# A minibinder for a BolA family transcriptional regulator

The binder covers a patch on a BolA family transcriptional regulator where a helical face, rich in polar and basic side chains, meets a loop and a strand. The binder has 68 residues and reaches this surface mainly through its first two helices. All structures and binding outcomes here are computed, not measured.

Target: MSLKKKIQEKLEKIFTPVSCEVQDLSSLHKGHTGYSPKGETHFKVILVSSFFSGKNRVERHQMVHKALAEEIKEIHAMEFVLRSPEEHVV

Starting binder: QSFFEEMLEFFKLLEKAGLSEKKIKDSVQNVFLEDFGREKGYGNVYSSEEFKMFDVFWERLKEKAKNQ

Computed backbone of the complex, before any changes:
């Protein structure tokens, strides 16, 4: 199972999100430090969950870093976009 | 608790987790710059001034974390 799928499954289990998108952006970082031709070095996660309601942005990032502590160590870079359903605008 | 103090806690959480300084900086930057993109409605579009503001903030965080 790919690291992308592992991340997505873990986030879905922990945060029961309205929306969860995990993007492997490794090809956009070719030639940068930590790049691997196998991919899976740079990820962007867009996560919409009611668990973020009432939480400030620092608290939200702390929650996902705790949830993905092992995976974040294996990845060169991870970017998060963390929103509550109330904030998610089309 | 102030935004700076919350980010210092985040910094220390990431240090304890064993992340490199570069990964810590990237994570802190992600949080710091998040609101600028949302206000513009185009996602994470940032100006050179916003990056300069982050660089100043980052150096303050590092100095405070070193001094405990």
């Amino acid at each position: 199972m790919s690291l992308k799928k592992k991340i997505q499954e873990k986030l879905e289990k922990i945060f029961t999100p309205v929306s969860c998108e995990v993007q492997d952006l490794s090809s956009l970082h070719k030639g940068h430090t930590g790049y691997s031709p196998k991919g899976e070095t740079h990820f962007k996660v867009i996560l919409v969950s009611s668990f973020f309601s009432g939480k400030n942005r620092v608290e939200r990032h702390q929650m996902v870093h705790k949830a993905l502590a092992e995976e974040i160590k294996e990845i060169h870079a991870m970017e998060f976009v963390l929103r509550s359903p109330e904030e998610h605008v089309v | 608790q102030s935004f700076f103090e919350e980010m210092l806690e985040f910094f220390k959480l990431l240090e304890k987790a064993g992340l490199s300084e570069k990964k810590i900086k990237d994570s802190v930057q992600n949080v710091f710059l998040e609101d600028f993109g949302r206000e513009k409605g185009y996602g994470n579009v940032y100006s050179s001034e916003e990056f300069k503001m982050f660089d100043v903030f980052w150096e303050r965080l590092k100095e405070k974390a070193k001094n405990q």

Each variant makes substitutions in the best design so far, initially the starting binder.

## E9->N + F10->T + R38->A

Problem: E9 grazes target Q62, F10 rests against target H61, Q62 and H65, and loop residue R38 meets target R83 near the like-charged R60. Is this variant predicted to bind worse than the start?

Solution: Yes, far worse. No reliable binding arrangement emerges, so contacts cannot show which substitution is responsible.

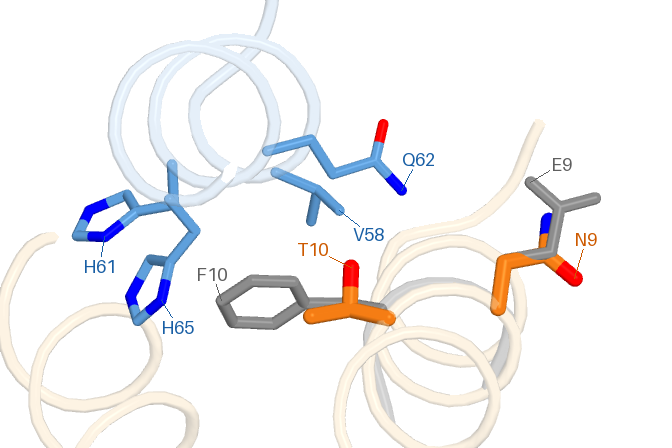
F10->T + E9->N overlaid on the earlier pose, with old side chains gray, new ones orange, and target V58, H61, Q62 and H65 blue. Here and below, any dashes link polar atoms that lie close in one sampled model; a bond that most other predictions lack is treated as absent in the text.

## F3->W + F10->Q + K23->M

Problem: Near F10 in helix 1, F3 touches target R57 and V58. In helix 2, K23 contacts target H76 and hydrogen-bonds to the target backbone at I72, K73 and I75. Are these substitutions likely to harm binding?

Solution: Yes, likely very harmful. The complex becomes uncertain. Methionine cannot make lysine's side-chain hydrogen bonds, though that is only one possible cause.

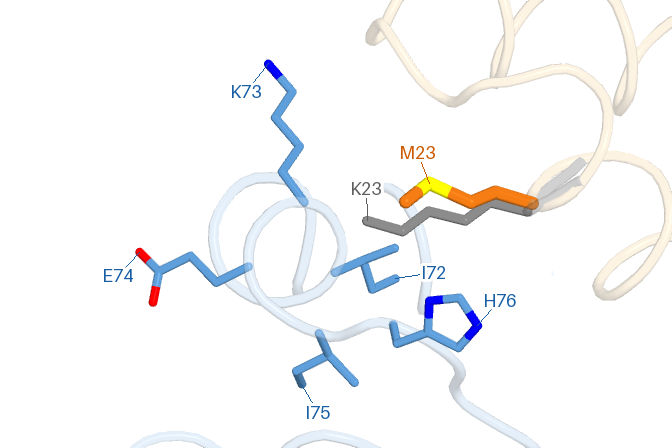
K23->M overlaid on the earlier pose, beside target I72 through H76.

## F10->Y

Problem: Tyrosine adds a hydroxyl to the ring lying against target H61, Q62 and H65. Evaluate its effect against the best design so far.

Solution: It probably underperforms by a wide margin, with no dependable placement. This suggests a snug site that cannot accommodate or satisfy the extra polar group.

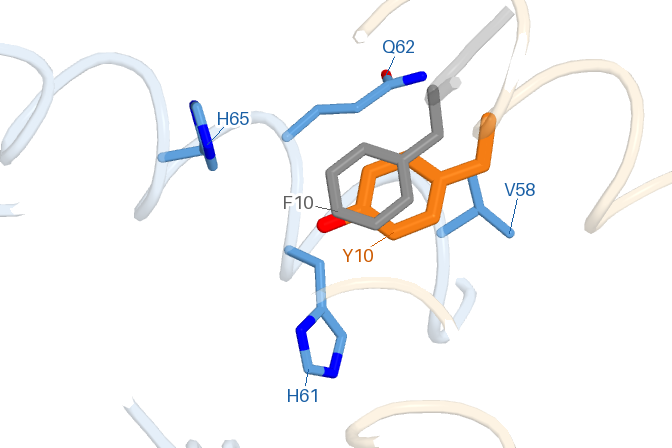
F10->Y beside target V58, H61, Q62 and H65.

## K22->H + N30->R + V31->D

Problem: In helix 2, K22 touches target H76. N30 contacts target H61 and E79 and hydrogen-bonds to the target's F80 backbone, while V31 nestles against target R57, V58 and H61. Is predicted binding worse?

Solution: Yes, much worse. The binder's position is unresolved. Burying a charge at 31 or crowding position 30 could contribute.

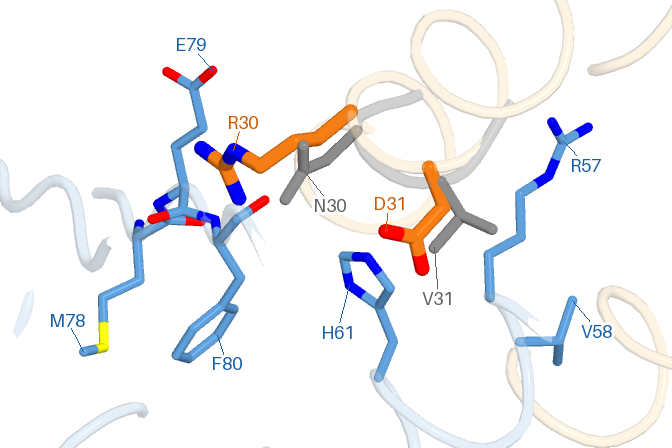
N30->R + V31->D overlaid on the earlier pose, near target R57, V58, H61 and F80.

## E6->Q + F10->Y + V31->D

Problem: E6, in helix 1, hydrogen-bonds to target N56 and touches target V58, while F10 and V31 both meet target H61. Is this combination likely to be harmful?

Solution: Yes, severe harm is predicted. No trustworthy complex forms, and F10->Y, already damaging alone, may be explanation enough.

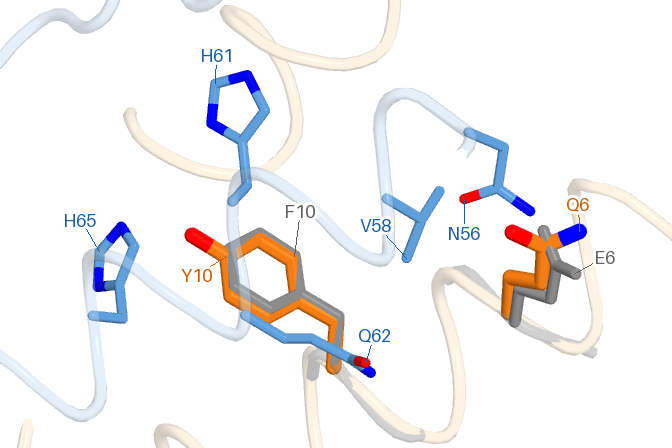
F10->Y + E6->Q overlaid on the earlier pose, near target N56, V58, H61 and H65.

## F10->L + A17->V + V31->I

Problem: F10 and V31 lie against the target helix, and A17's backbone hydrogen-bonds to target K73. Evaluate these substitutions, all of them nonpolar.

Solution: The variant probably falls far short, and its placement is unclear. Keeping these positions hydrophobic is apparently insufficient, so shape may matter too.

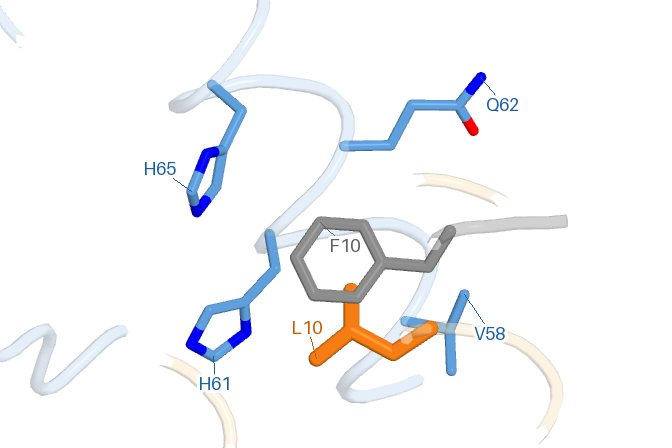
F10->L beside target V58, H61, Q62 and H65.

## L14->M + N30->S + F32->Y

Problem: L14 touches target H65, N30 bridges the target's helix and strand, and F32 brushes target R57. Is this variant expected to bind worse?

Solution: Yes, it is predicted to be worse. M14 and Y32 keep similar contacts. S30 still bonds to the target's F80 backbone but loses target H61 and E79, perhaps because serine is too short. Binder Y42 gains target V81, while binder D35 and N44 lose contacts, so the cause is uncertain.

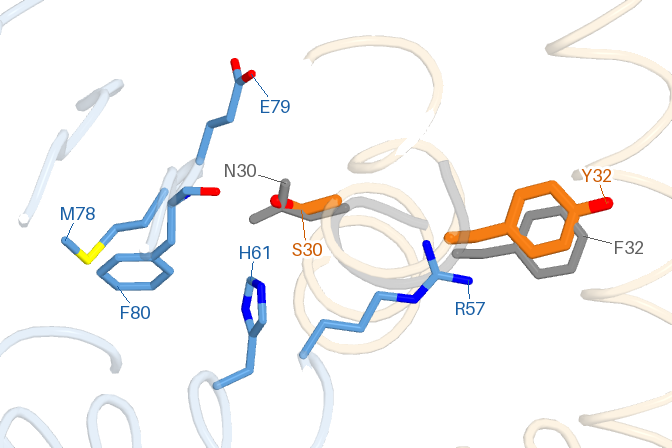
N30->S + F32->Y near target R57, H61, E79 and F80.

## E9->D + F10->I + V31->T

Problem: E9 hardly reaches target Q62, whereas F10 and V31 both press on target H61. Are these substitutions likely to hurt binding?

Solution: Yes, probably a great deal. There is no reliable complex to inspect, though the result fits a need for phenylalanine at 10.

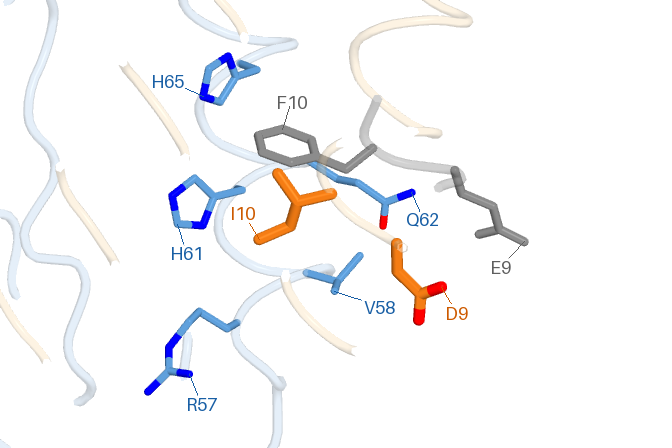
F10->I + E9->D near target H61, Q62 and H65.

## N30->L

Problem: N30 contacts target H61 and E79 and bonds to the target's F80 backbone. Evaluate leucine, similar in size but nonpolar.

Solution: It probably underperforms. L30 touches all three residues but loses the hydrogen bond, and binder D35 stops packing against target R57. The target strand seems to prefer a polar partner.

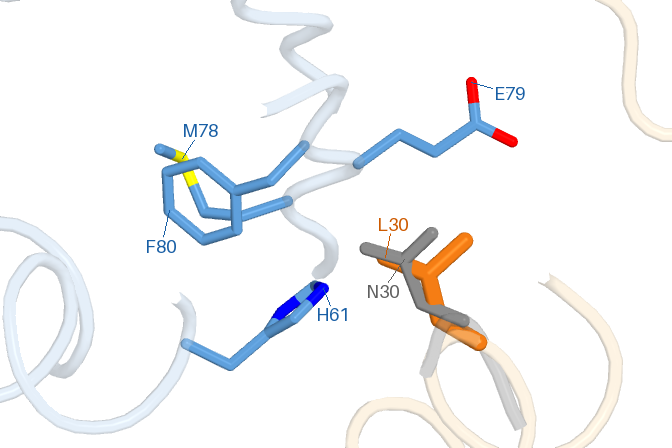
N30->L beside target H61, M78, E79 and F80.

## N30->Q

Problem: Glutamine keeps the amide that bonds to the target's F80 backbone and adds one methylene. Is this variant predicted to bind worse?

Solution: No, it is predicted to be better, and it is carried forward. Q30 retains target H61 and E79 and hydrogen-bonds to the target backbone at both M78 and F80. The longer reach plausibly lets the amide pair more fully with the strand, outweighing a lost bond from binder N44 to target E79.

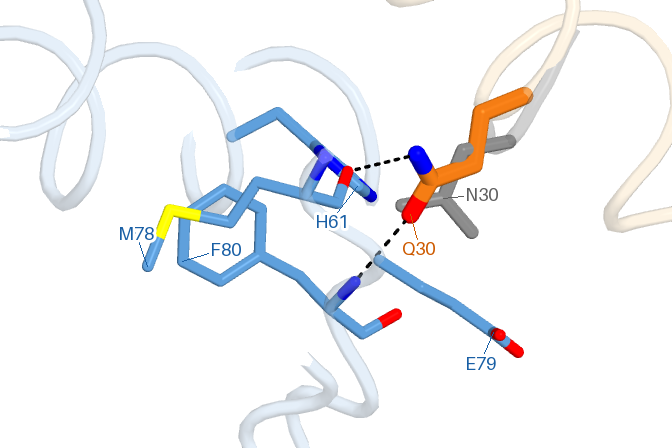
N30->Q beside target H61, M78, E79 and F80.

## L14->P + G18->Q + Q30->V

Problem: L14 meets target H65, loop residue G18 skims target K73, and Q30 bonds to the target strand. Is this combination likely to be harmful?

Solution: Yes, likely very harmful, leaving no credible placement. Proline may disrupt helix 1 and valine lacks the amide, but their effects cannot be separated.

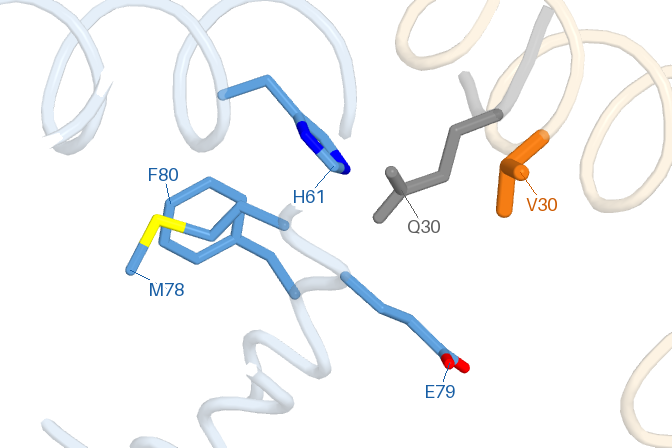
Q30->V overlaid on the earlier pose, beside target H61, M78, E79 and F80.

## E9->K + L19->K + F32->Y

Problem: L19, in the loop between the helices, rests on target I72 and K73. E9 and F32 only graze target Q62 and R57, respectively. Evaluate this variant against the best design so far.

Solution: It probably underperforms badly. K9 and Y32 stay peripheral, while K19 scarcely reaches the target. Binder A17 loses its hydrogen bond to target K73, and binder K23 loses those to target I72 and K73. Leucine may anchor this corner, where a positive charge would sit poorly beside the target's lysine.

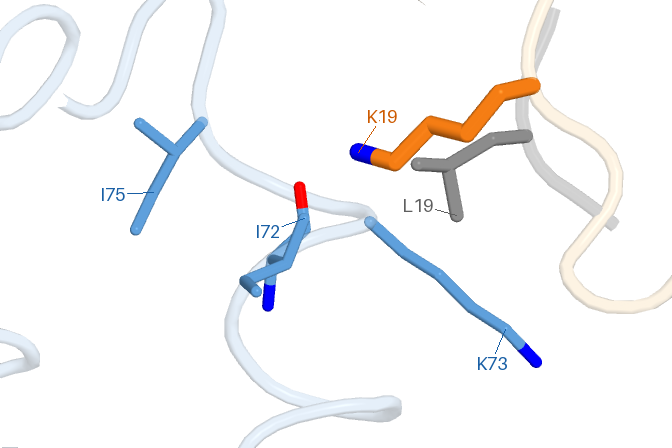
L19->K beside target I72, K73 and I75.

## E6->Q + L13->M + A17->E

Problem: Along helix 1, E6 contacts target N56 and V58, L13 lies against target Q62 and K66, and A17's backbone bonds to target K73. Is predicted binding worse?

Solution: No, it is predicted to improve, and all three substitutions are kept. Those contacts persist, and E17 also reaches target A69. Extra packing and an acid near the target's lysines may help, though no single substitution can be credited.

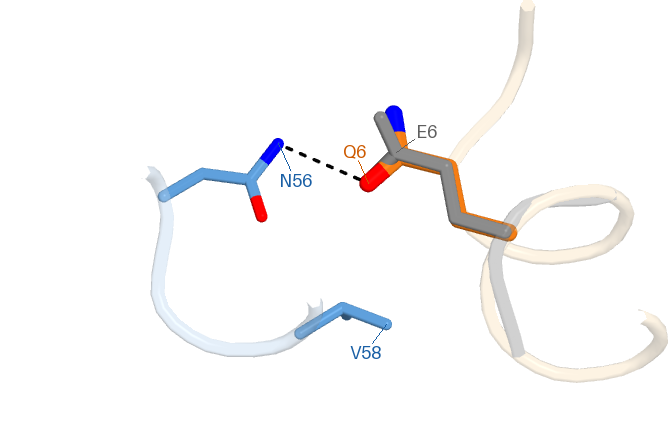
E6->Q beside target N56 and V58.

## E9->D + E34->A + D35->E

Problem: E9 brushes target Q62. In helix 2, E34 touches target R57 and hydrogen-bonds to target H61, while D35 forms a salt bridge with target R57. Are these substitutions likely to harm binding?

Solution: No, they are likely beneficial, and all are carried forward. D9 stays marginal, A34 still touches target R57, and E35 keeps the salt bridge. Binder Y42 now meets target R57 and bonds to target H61, possibly because alanine makes room. Binder M13 gains target H65, although binder F3 and V31 each lose an interaction with target R57.

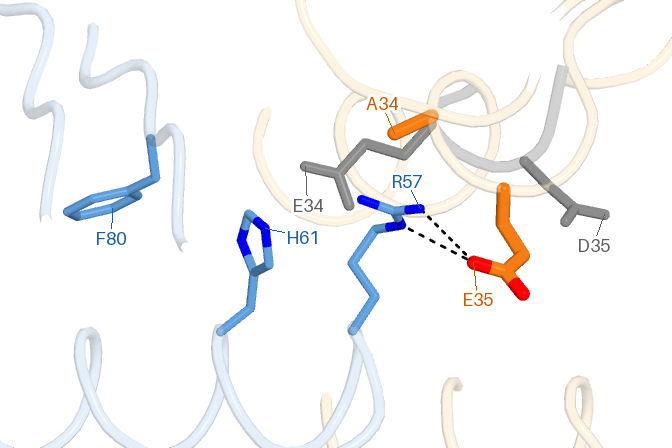
E34->A + D35->E beside target R57, H61 and F80.

## M13->R

Problem: M13 lies across target Q62, H65 and K66. Evaluate the effect of arginine here.

Solution: It probably underperforms. R13 only skims target Q62 and K66, and binder E17 loses target A69. Repulsion from target K66 may turn arginine away from a surface that leucine and methionine both cover.

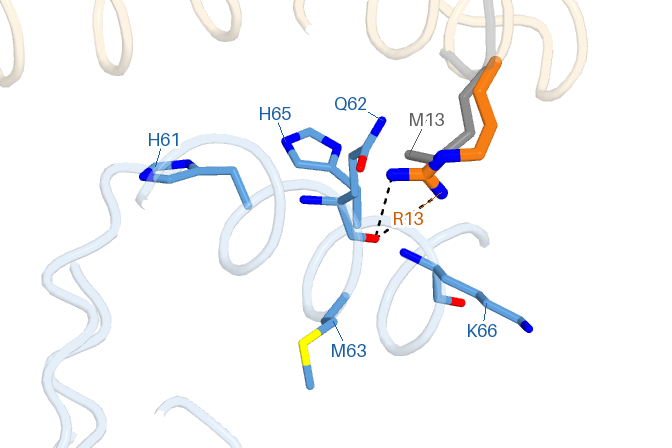
M13->R near target Q62, H65 and K66.

## L14->T + E17->Q + K40->D

Problem: L14 touches target H65, E17 contacts target A69 and K73, and loop residue K40 grazes target R57. Is this variant predicted to bind worse than the best design so far?

Solution: Yes, it is predicted to be worse. T14 keeps its contact, Q17 bonds to the target's H65 backbone, and D40 forms a salt bridge with target R83. However, Q17 does not pack against target A69, and binder Y42 loses target R57, H61 and L82. The new polar bonds may not repay those losses.

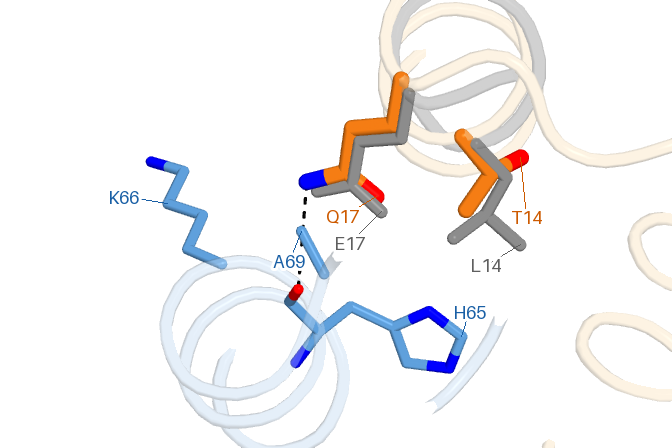
E17->Q + L14->T beside target H65, K66 and A69.

## What this target wants from a binder

The best design overall carries E6->Q + E9->D + L13->M + A17->E + N30->Q + E34->A + D35->E. It is predicted to bind far better than the start, with a confidently modelled interface.

Final binder: QSFFEQMLDFFKMLEKEGLSEKKIKDSVQQVFLAEFGREKGYGNVYSSEEFKMFDVFWERLKEKAKNQ

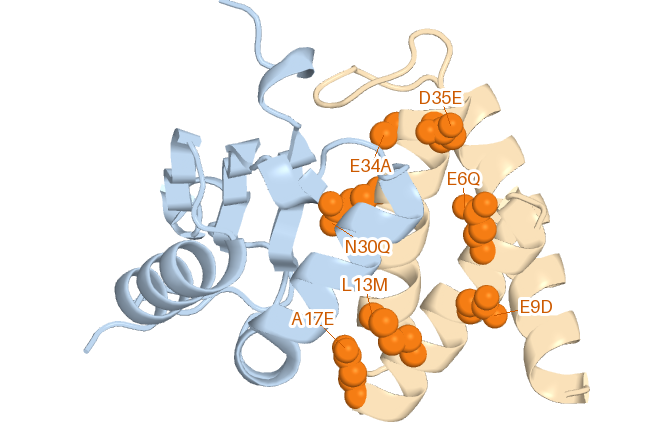
The final complex, with the target pale blue, the binder pale orange and substituted side chains as orange spheres.

The predictions favor phenylalanine at binder position 10, against target H61, Q62 and H65. Every variant replacing it fares far worse, although only tyrosine is tested alone. Around it they favor hydrophobic packing from M13, L14, L19 and V31, with the evidence for the last three coming from combined substitutions.

They also favor polar groups that reach the target's backbone: glutamine at 30 for target M78 and F80 and, judging from contacts, lysine at 23 for target I72, K73 and I75. Near target R57, the favored arrangement combines a small residue at 34, an acid at 35 and Y42 lying against the target.

The predictions argue against positive charge at 13 and probably 19, against giving up the amide at 30, and, more tentatively, against gaining a salt bridge at the expense of Y42's packing.